# Substitutions in a minibinder designed against 7,8-dihydroneopterin aldolase

The starting design is a 65-residue minibinder that lays its β-strands and part of a helix against 7,8-dihydroneopterin aldolase from a Caldisericota bacterium. All structures and effects described here come from computation, and none has been measured.

Target: MKVFLKGMEFFAYHGVNKEEKILGQRFKVDVEFYVDEVKGDNIDNTVSYSYVYKLVREIVEGKNFNLMESLAKEIGNAILAIDKVKEVLVKVIKVSPPIDGILEEAGVEYRKKK

Starting design: RAREVRAEELPPNAQRAVERVARRLGVRVSDAIIIYAPEGDSYYLMVKGRTPSGRTRQRLFEVRR

This is the structural model for those sequences.
Amino acid sequence: MKVFLKGMEFFAYHGVNKEEKILGQRFKVDVEFYVDEVKGDNIDNTVSYSYVYKLVREIVEGKNFNLMESLAKEIGNAILAIDKVKEVLVKVIKVSPPIDGILEEAGVEYRKKK
Amino acid sequence: RAREVRAEELPPNAQRAVERVARRLGVRVSDAIIIYAPEGDSYYLMVKGRTPSGRTRQRLFEVRR
């Protein structure tokens, strides 16, 4: 069974450039993760969306990385550490990357199975 | 400390850079949000605005003092 949280937005200071570290920017995070099919209508049989959201927020807002790859890996590994989770897909996007050019966004995807 | 400014409040070289960046983004400087943080030998800047088509565009950049 696939569970997803899409379009999570955070303001944070990740990046190799000093303007990123000093000014910060908006990041968008998508996560998908896979669990066994729910065997009964009980909250204990599933993974809390609120818990996953808080976990992602703590990493994005509470840590600093130079690379989006490192940020995506940290998020993915933290979600994958949840006992019921079998596989994770994380997408991290700089909405306004500091590139001398016009593009909509730049990002990375991280996928991992247990 | 970063703070919001108008373009005319900036040092001349930073003002020229903001005008150039706004032009590349297709946004008007007069309508843009500009964040400014001088630090060390540089000015760190953000320009954000809307294009005529209504798209929001933003750029972070550095200007040497």

The site comprises a target helix (K18 to L23), the adjoining strand residues Q25 and R26, and a loop from V95 to E104. Binder Y44, L60 and E39 rest on the helix. From the binder's third strand, Q58 and R57 contact the loop and R59 hydrogen-bonds to its backbone. Binder R24 and R55 form salt bridges with target D100 and E104, while binder K48 and E62 lie near like charges, target R26 and E19 respectively. Each mutant is compared with its parent, the best design at that point.

## A2→P + D31→S + M46→A + K48→R

Predicted binding is improved, and this mutant becomes the parent. Binder A2 only grazes target L23, whereas the proline ring sits against both I22 and L23. Position 48 no longer stays near target R26. Position 31 remains away from the interface, and 46 still just brushes L23. Added nonpolar contact and less repulsion could both help, but no single substitution can be credited.

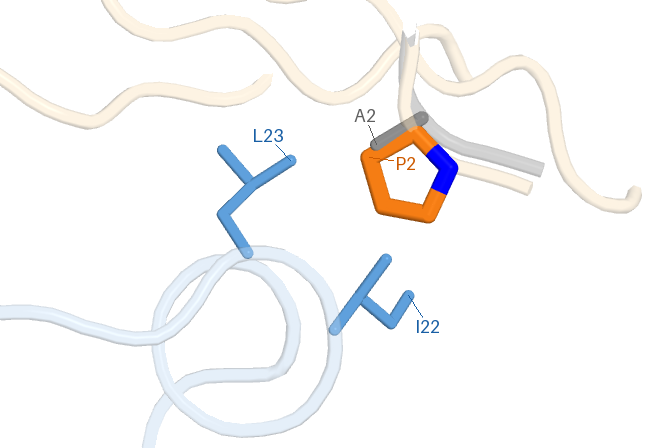
A2→P beside target I22 and L23, with the old side chain in gray, the new one in orange and target residues in blue. In every panel, a dashed line is a polar contact in that particular model; some don't hold up in repeat predictions, and the text doesn't count them.

## R24→D + Y36→L + Q58→G

This mutant comes out ahead in the prediction and is carried forward. Helix position 24 trades its salt bridge with target D100 for a like-charge approach and contact with I102, while binder R20 takes over the bridge. Glycine at 58 lies lightly along target V95 to P97, where glutamine leaned on S96. Position 36 has no stable contact either way. Binder L60 now reaches target Q25, and binder R48 comes near target R26. These shifts suggest that the binder settles slightly differently.

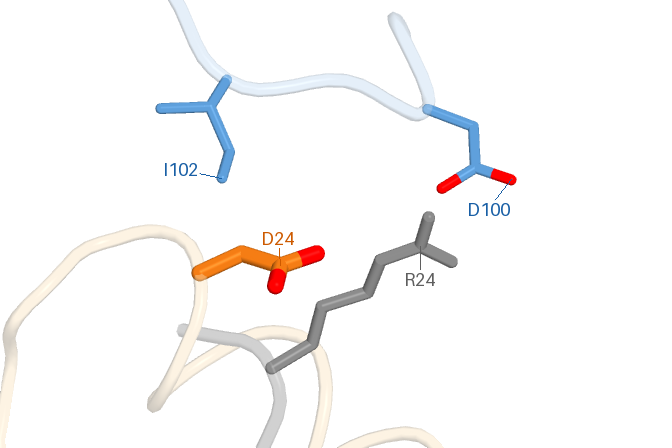
R24→D with target D100 and I102.

## R55→K

Predicted binding is essentially unchanged, so the parent stays. Lysine keeps the salt bridge that arginine makes from the third strand to target E104, suggesting that either positive side chain serves.

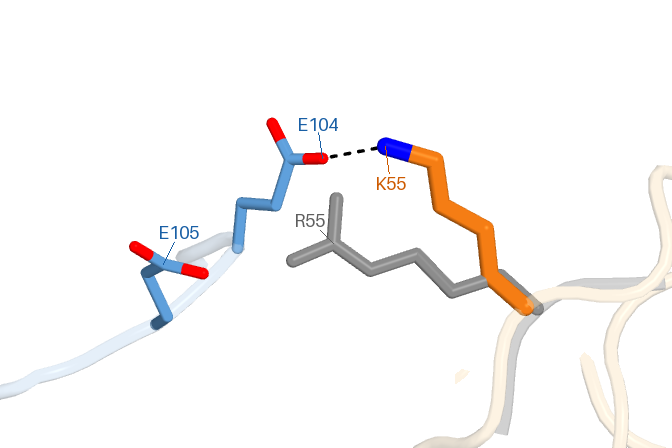
R55→K with target E104 and E105.

## L60→G

Predicted affinity falls sharply. In the parent, binder L60 nestles among target E19, E20, L23, Q25 and S96, and its backbone hydrogen-bonds to that of S96. With glycine, the binder cannot be placed reliably. Removing the side chain probably empties the space between the target's helix and loop, and may also loosen the strand.

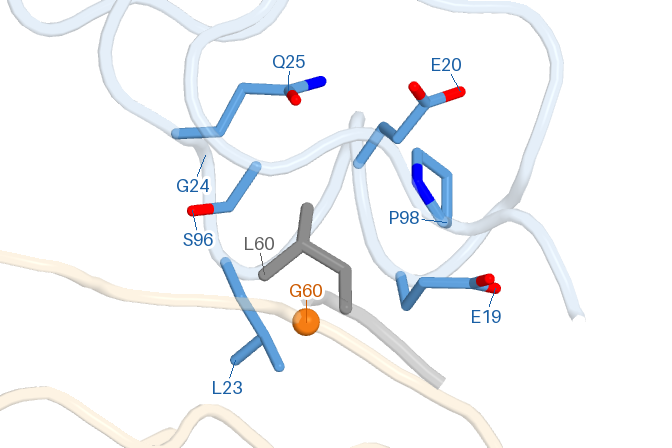
L60→G among target E19, E20, L23, Q25 and S96.

## Y44→W

The mutant is predicted to bind far more weakly. Binder Y44, on the second strand, lies across target K18, E19, I22 and L23, and tryptophan yields no dependable arrangement of the complex. Both residues are aromatic, so the larger indole or the missing hydroxyl may be responsible.

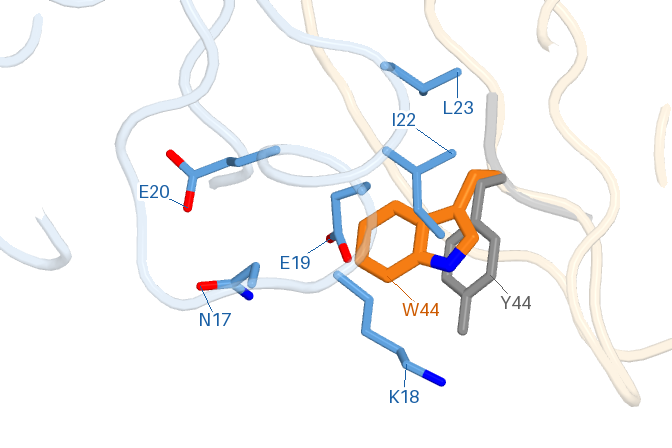
Y44→W, laid onto the parent's pose, with target K18, E19, I22 and L23.

## E39→R + R55→F + L60→F + F61→L

Together these are predicted to diminish binding greatly, and the binder's position becomes uncertain. Parent E39 and F61 only skim target I22 and E19, respectively. Phenylalanine at 55 cannot form a salt bridge with target E104, and at 60 it puts a rigid ring in leucine's closely surrounded place. Either could matter, but the effects are not separable.

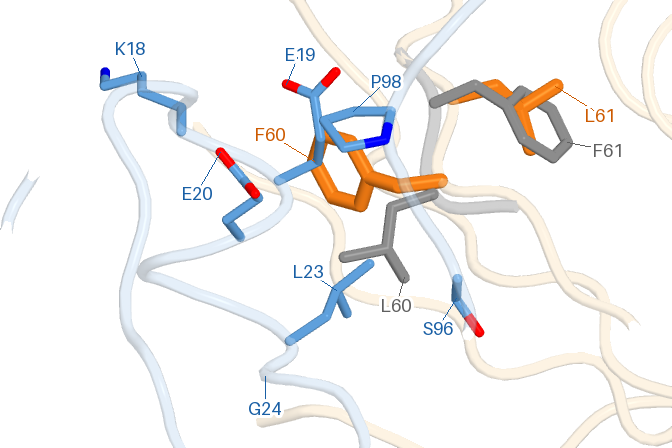
L60→F and F61→L, laid onto the parent's pose, near target E19, E20, L23 and S96.

## G58→Q

Restoring the original glutamine leaves the mutant far behind in the prediction. The side chain rests on target S96 again, but the binder loses the bridge from R20 to target D100, the contact of D24 with target I102, and the hydrogen bond from R59 to the backbone of target I99. Glycine thus matters in this background, probably because it lets the strand lie close to the loop.

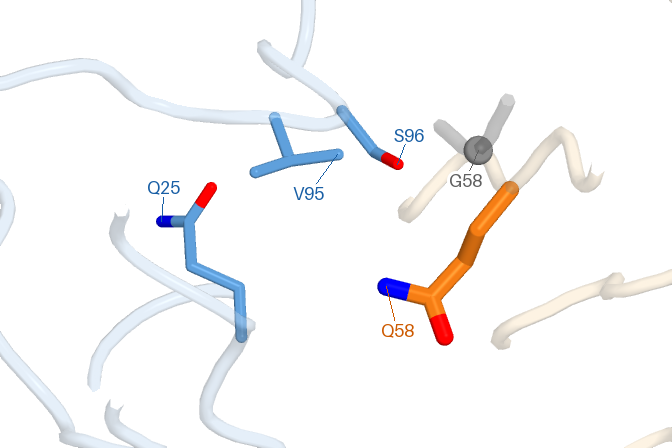
G58→Q with target Q25, V95 and S96.

## I35→L + R55→H + R59→H

Predicted binding is severely reduced, with no trustworthy placement of the binder. Parent R59 lies along target I99 and D100, forms a salt bridge with D100, and hydrogen-bonds to the backbone of I99 and G101. Histidine is shorter and mostly neutral, so it is unlikely to reproduce this network or the bridge from binder R55 to target E104. Binder I35 has only slight contact with target L23. The loss cannot be assigned to one substitution.

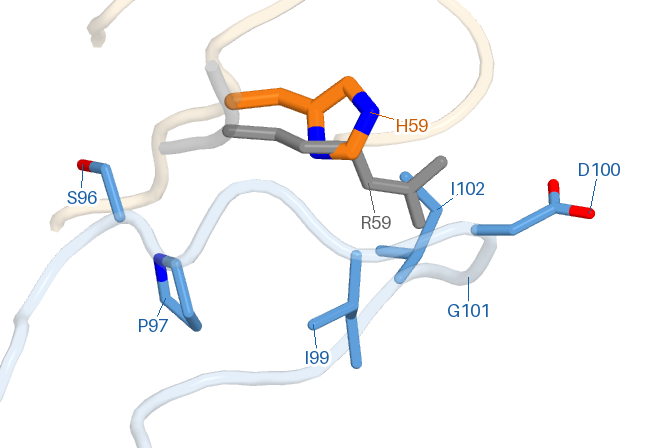
R59→H beside the target loop, including I99, D100 and G101.

## R57→M

Predicted affinity holds about level, and the parent is retained. Binder R57 lies against target E104 and forms a salt bridge with it, while methionine makes only glancing contact with V95, L103 and E104. The bridge appears dispensable, perhaps because binder R55 can also pair with E104.

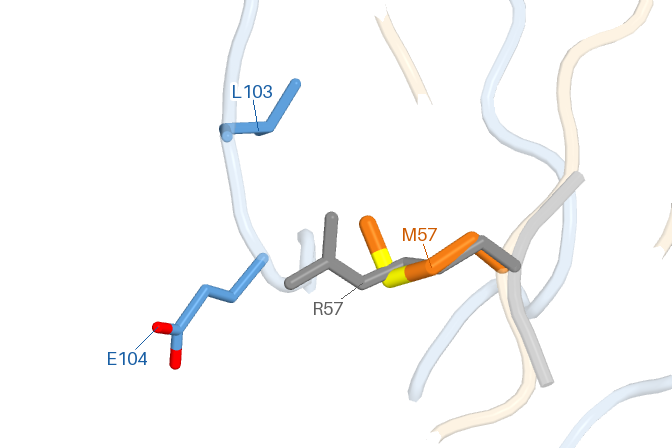
R57→M with target L103 and E104.

## G58→Y

This mutant is predicted to bind more weakly. Tyrosine leans on target S96 and gains a hydrogen bond to the backbone of target R26, but binder D24 leaves target I102 and binder Y44 leaves target L23. Binder R48 also moves away from R26. Like glutamine, tyrosine seems to disturb contacts elsewhere. Its penalty is milder despite its size, possibly because the new hydrogen bond compensates in part.

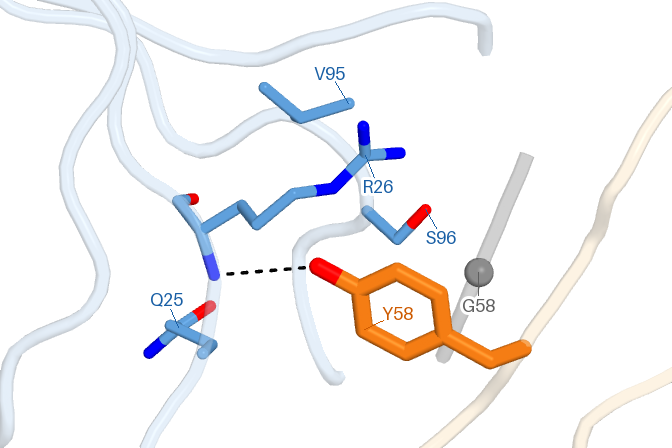
G58→Y with target Q25, R26, V95 and S96.

## P2→L + R57→Q + R59→M + E62→Y

Predicted affinity drops steeply, and no credible binding geometry emerges. The mutant replaces the proline on target L23, the arginine paired with target E104, and the glutamate near target E19. Methionine at 59 also lacks the charge and hydrogen-bond donors that arginine offers the target loop. That is a plausible cause, given that position 57 tolerates losing its charge, but it is not tested alone.

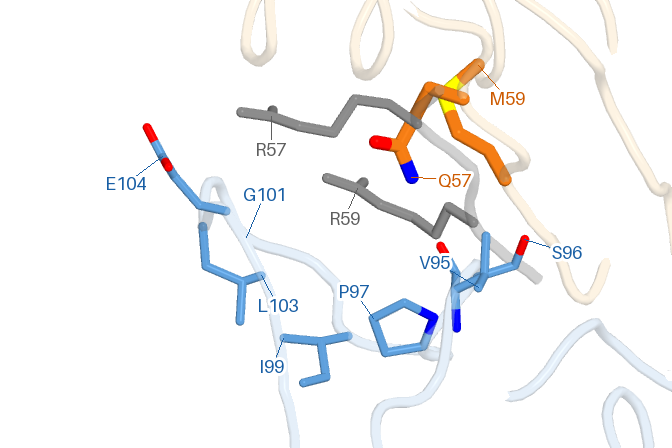
R59→M and R57→Q, laid onto the parent's pose, near target I99, G101 and E104.

## L60→K

Lysine comes out far behind in the prediction, which no longer settles on a complex. Target E19 and E20 might seem to invite a positive charge, but binder L60 also fits against target L23, Q25 and S96. Taken with the glycine mutant, this suggests that the position needs nonpolar bulk of about leucine's shape.

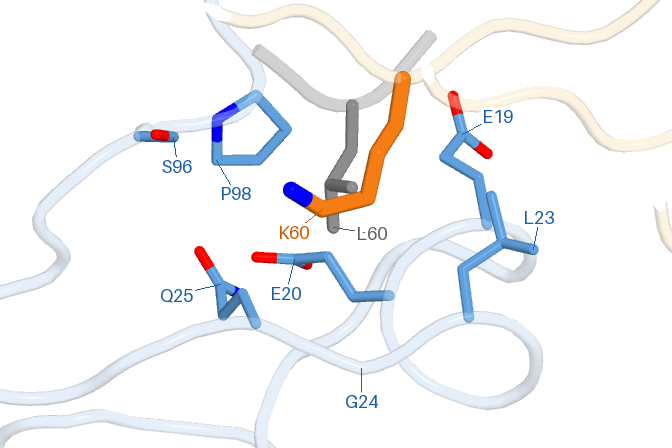
L60→K among target E19, E20, L23, Q25 and S96.

## R48→L

This substitution is predicted to boost binding, and the mutant becomes the parent. Arginine on the binder's second strand sits close to target R26, whereas leucine lightly touches R26, V95 and S96. With so little new contact, relief of charge repulsion is a likely explanation, perhaps aided by a nonpolar surface next to V95.

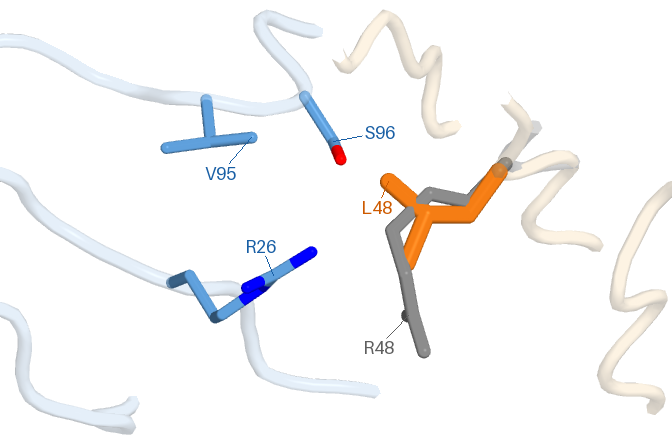
R48→L with target R26, V95 and S96.

## T56→I

Predicted binding is greatly reduced, and the binder has no well-defined position. Binder T56, on the third strand, makes only marginal contact with target R26 and V95, which does not explain so large an effect. Isoleucine's extra bulk or lack of a hydroxyl may be involved.

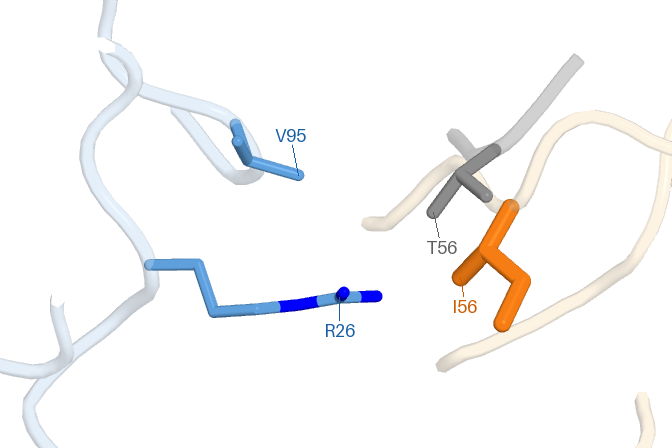
T56→I, laid onto the parent's pose, with target R26 and V95.

## L48→I + R55→S + R57→T + R59→A

The mutant is predicted to bind much more weakly and cannot be positioned with confidence. It alters the light contact at 48 and removes the arginines facing the target loop: R55 and R57 at target E104, and R59 at target I99 to G101. Short, neutral side chains probably leave this acidic stretch without its partners, although individual contributions are unresolved.

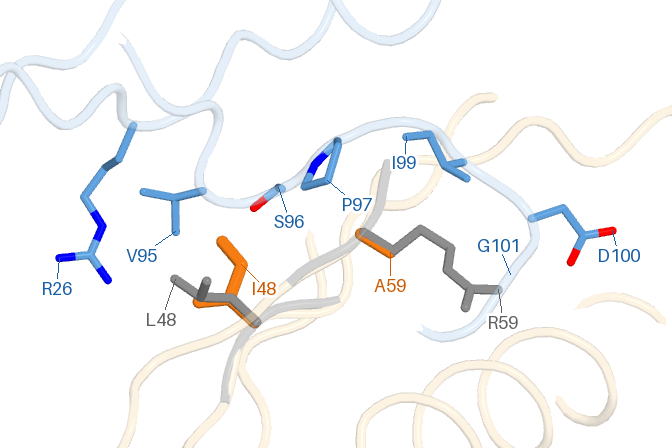
R59→A and L48→I, laid onto the parent's pose, near target R26, V95 and I99 to G101.

## I35→T

Predicted affinity rises, and threonine is carried forward. Both residues are β-branched and suit the binder's first strand, and both only brush target L23. The contacts do not account for the gain.

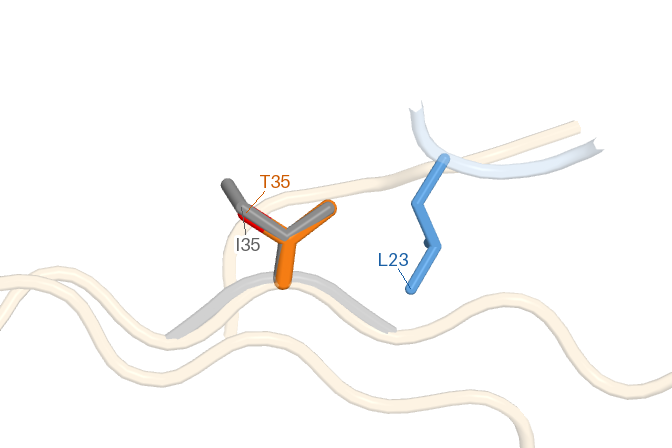
I35→T with target L23.

## L48→D

Predicted binding is reduced. Aspartate replaces leucine's light contacts with a hydrogen bond to target S96, but forms no salt bridge with target R26. The parent's backbone hydrogen bond between binder G58 and target V95 is lost. Since leucine is preferred to both arginine and aspartate, this spot seems better suited to an uncharged, nonpolar residue.

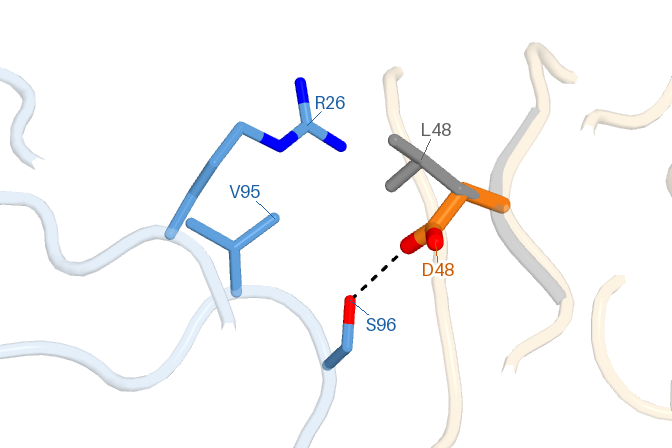
L48→D with target R26, V95 and S96.

## The resulting design and what the target favors

The best design overall is the I35→T mutant, which carries A2→P + R24→D + D31→S + I35→T + Y36→L + M46→A + K48→L + Q58→G relative to the start. It is predicted to bind far more tightly than the starting design, through a confidently modelled interface.

Final design: RPREVRAEELPPNAQRAVERVARDLGVRVSSAIITLAPEGDSYYLAVLGRTPSGRTRGRLFEVRR

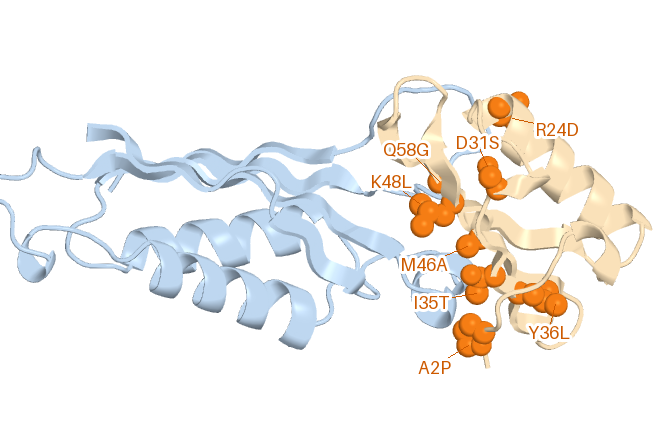
The whole final complex, with the target in pale blue, the binder in pale orange and side chains that differ from the start as orange spheres.

The predictions favor a binder strand lying close along the target loop, with backbone hydrogen bonds from binder G58 to target V95 and from binder L60 to target S96. Glycine is preferred at 58, leucine at 60 between the target's helix and loop, and tyrosine at 44 across the helix. Binder P2 adds contact with target L23.

The acidic part of the loop appears to suit positive partners. Binder R20 and R59 pair with target D100, and R59 also binds the loop backbone. Every mutant lacking R59 fares much worse in the prediction, though each carries other substitutions. Near target E104 there is more latitude, with lysine accepted at binder position 55 and methionine at 57. Leucine is favored at 48, beside target R26 and V95, and threonine at 35 and 56 for reasons the contacts leave unclear.

The predictions argue against glutamine or tyrosine at 58, glycine or lysine at 60, tryptophan at 44, isoleucine at 56, and arginine or aspartate at 48. Not every like-charge pair has to be avoided, since binder D24 and E62 remain near target D100 and E19. Nor is a new hydrogen bond enough: at both 48 and 58, it comes with lost contacts elsewhere and weaker predicted binding.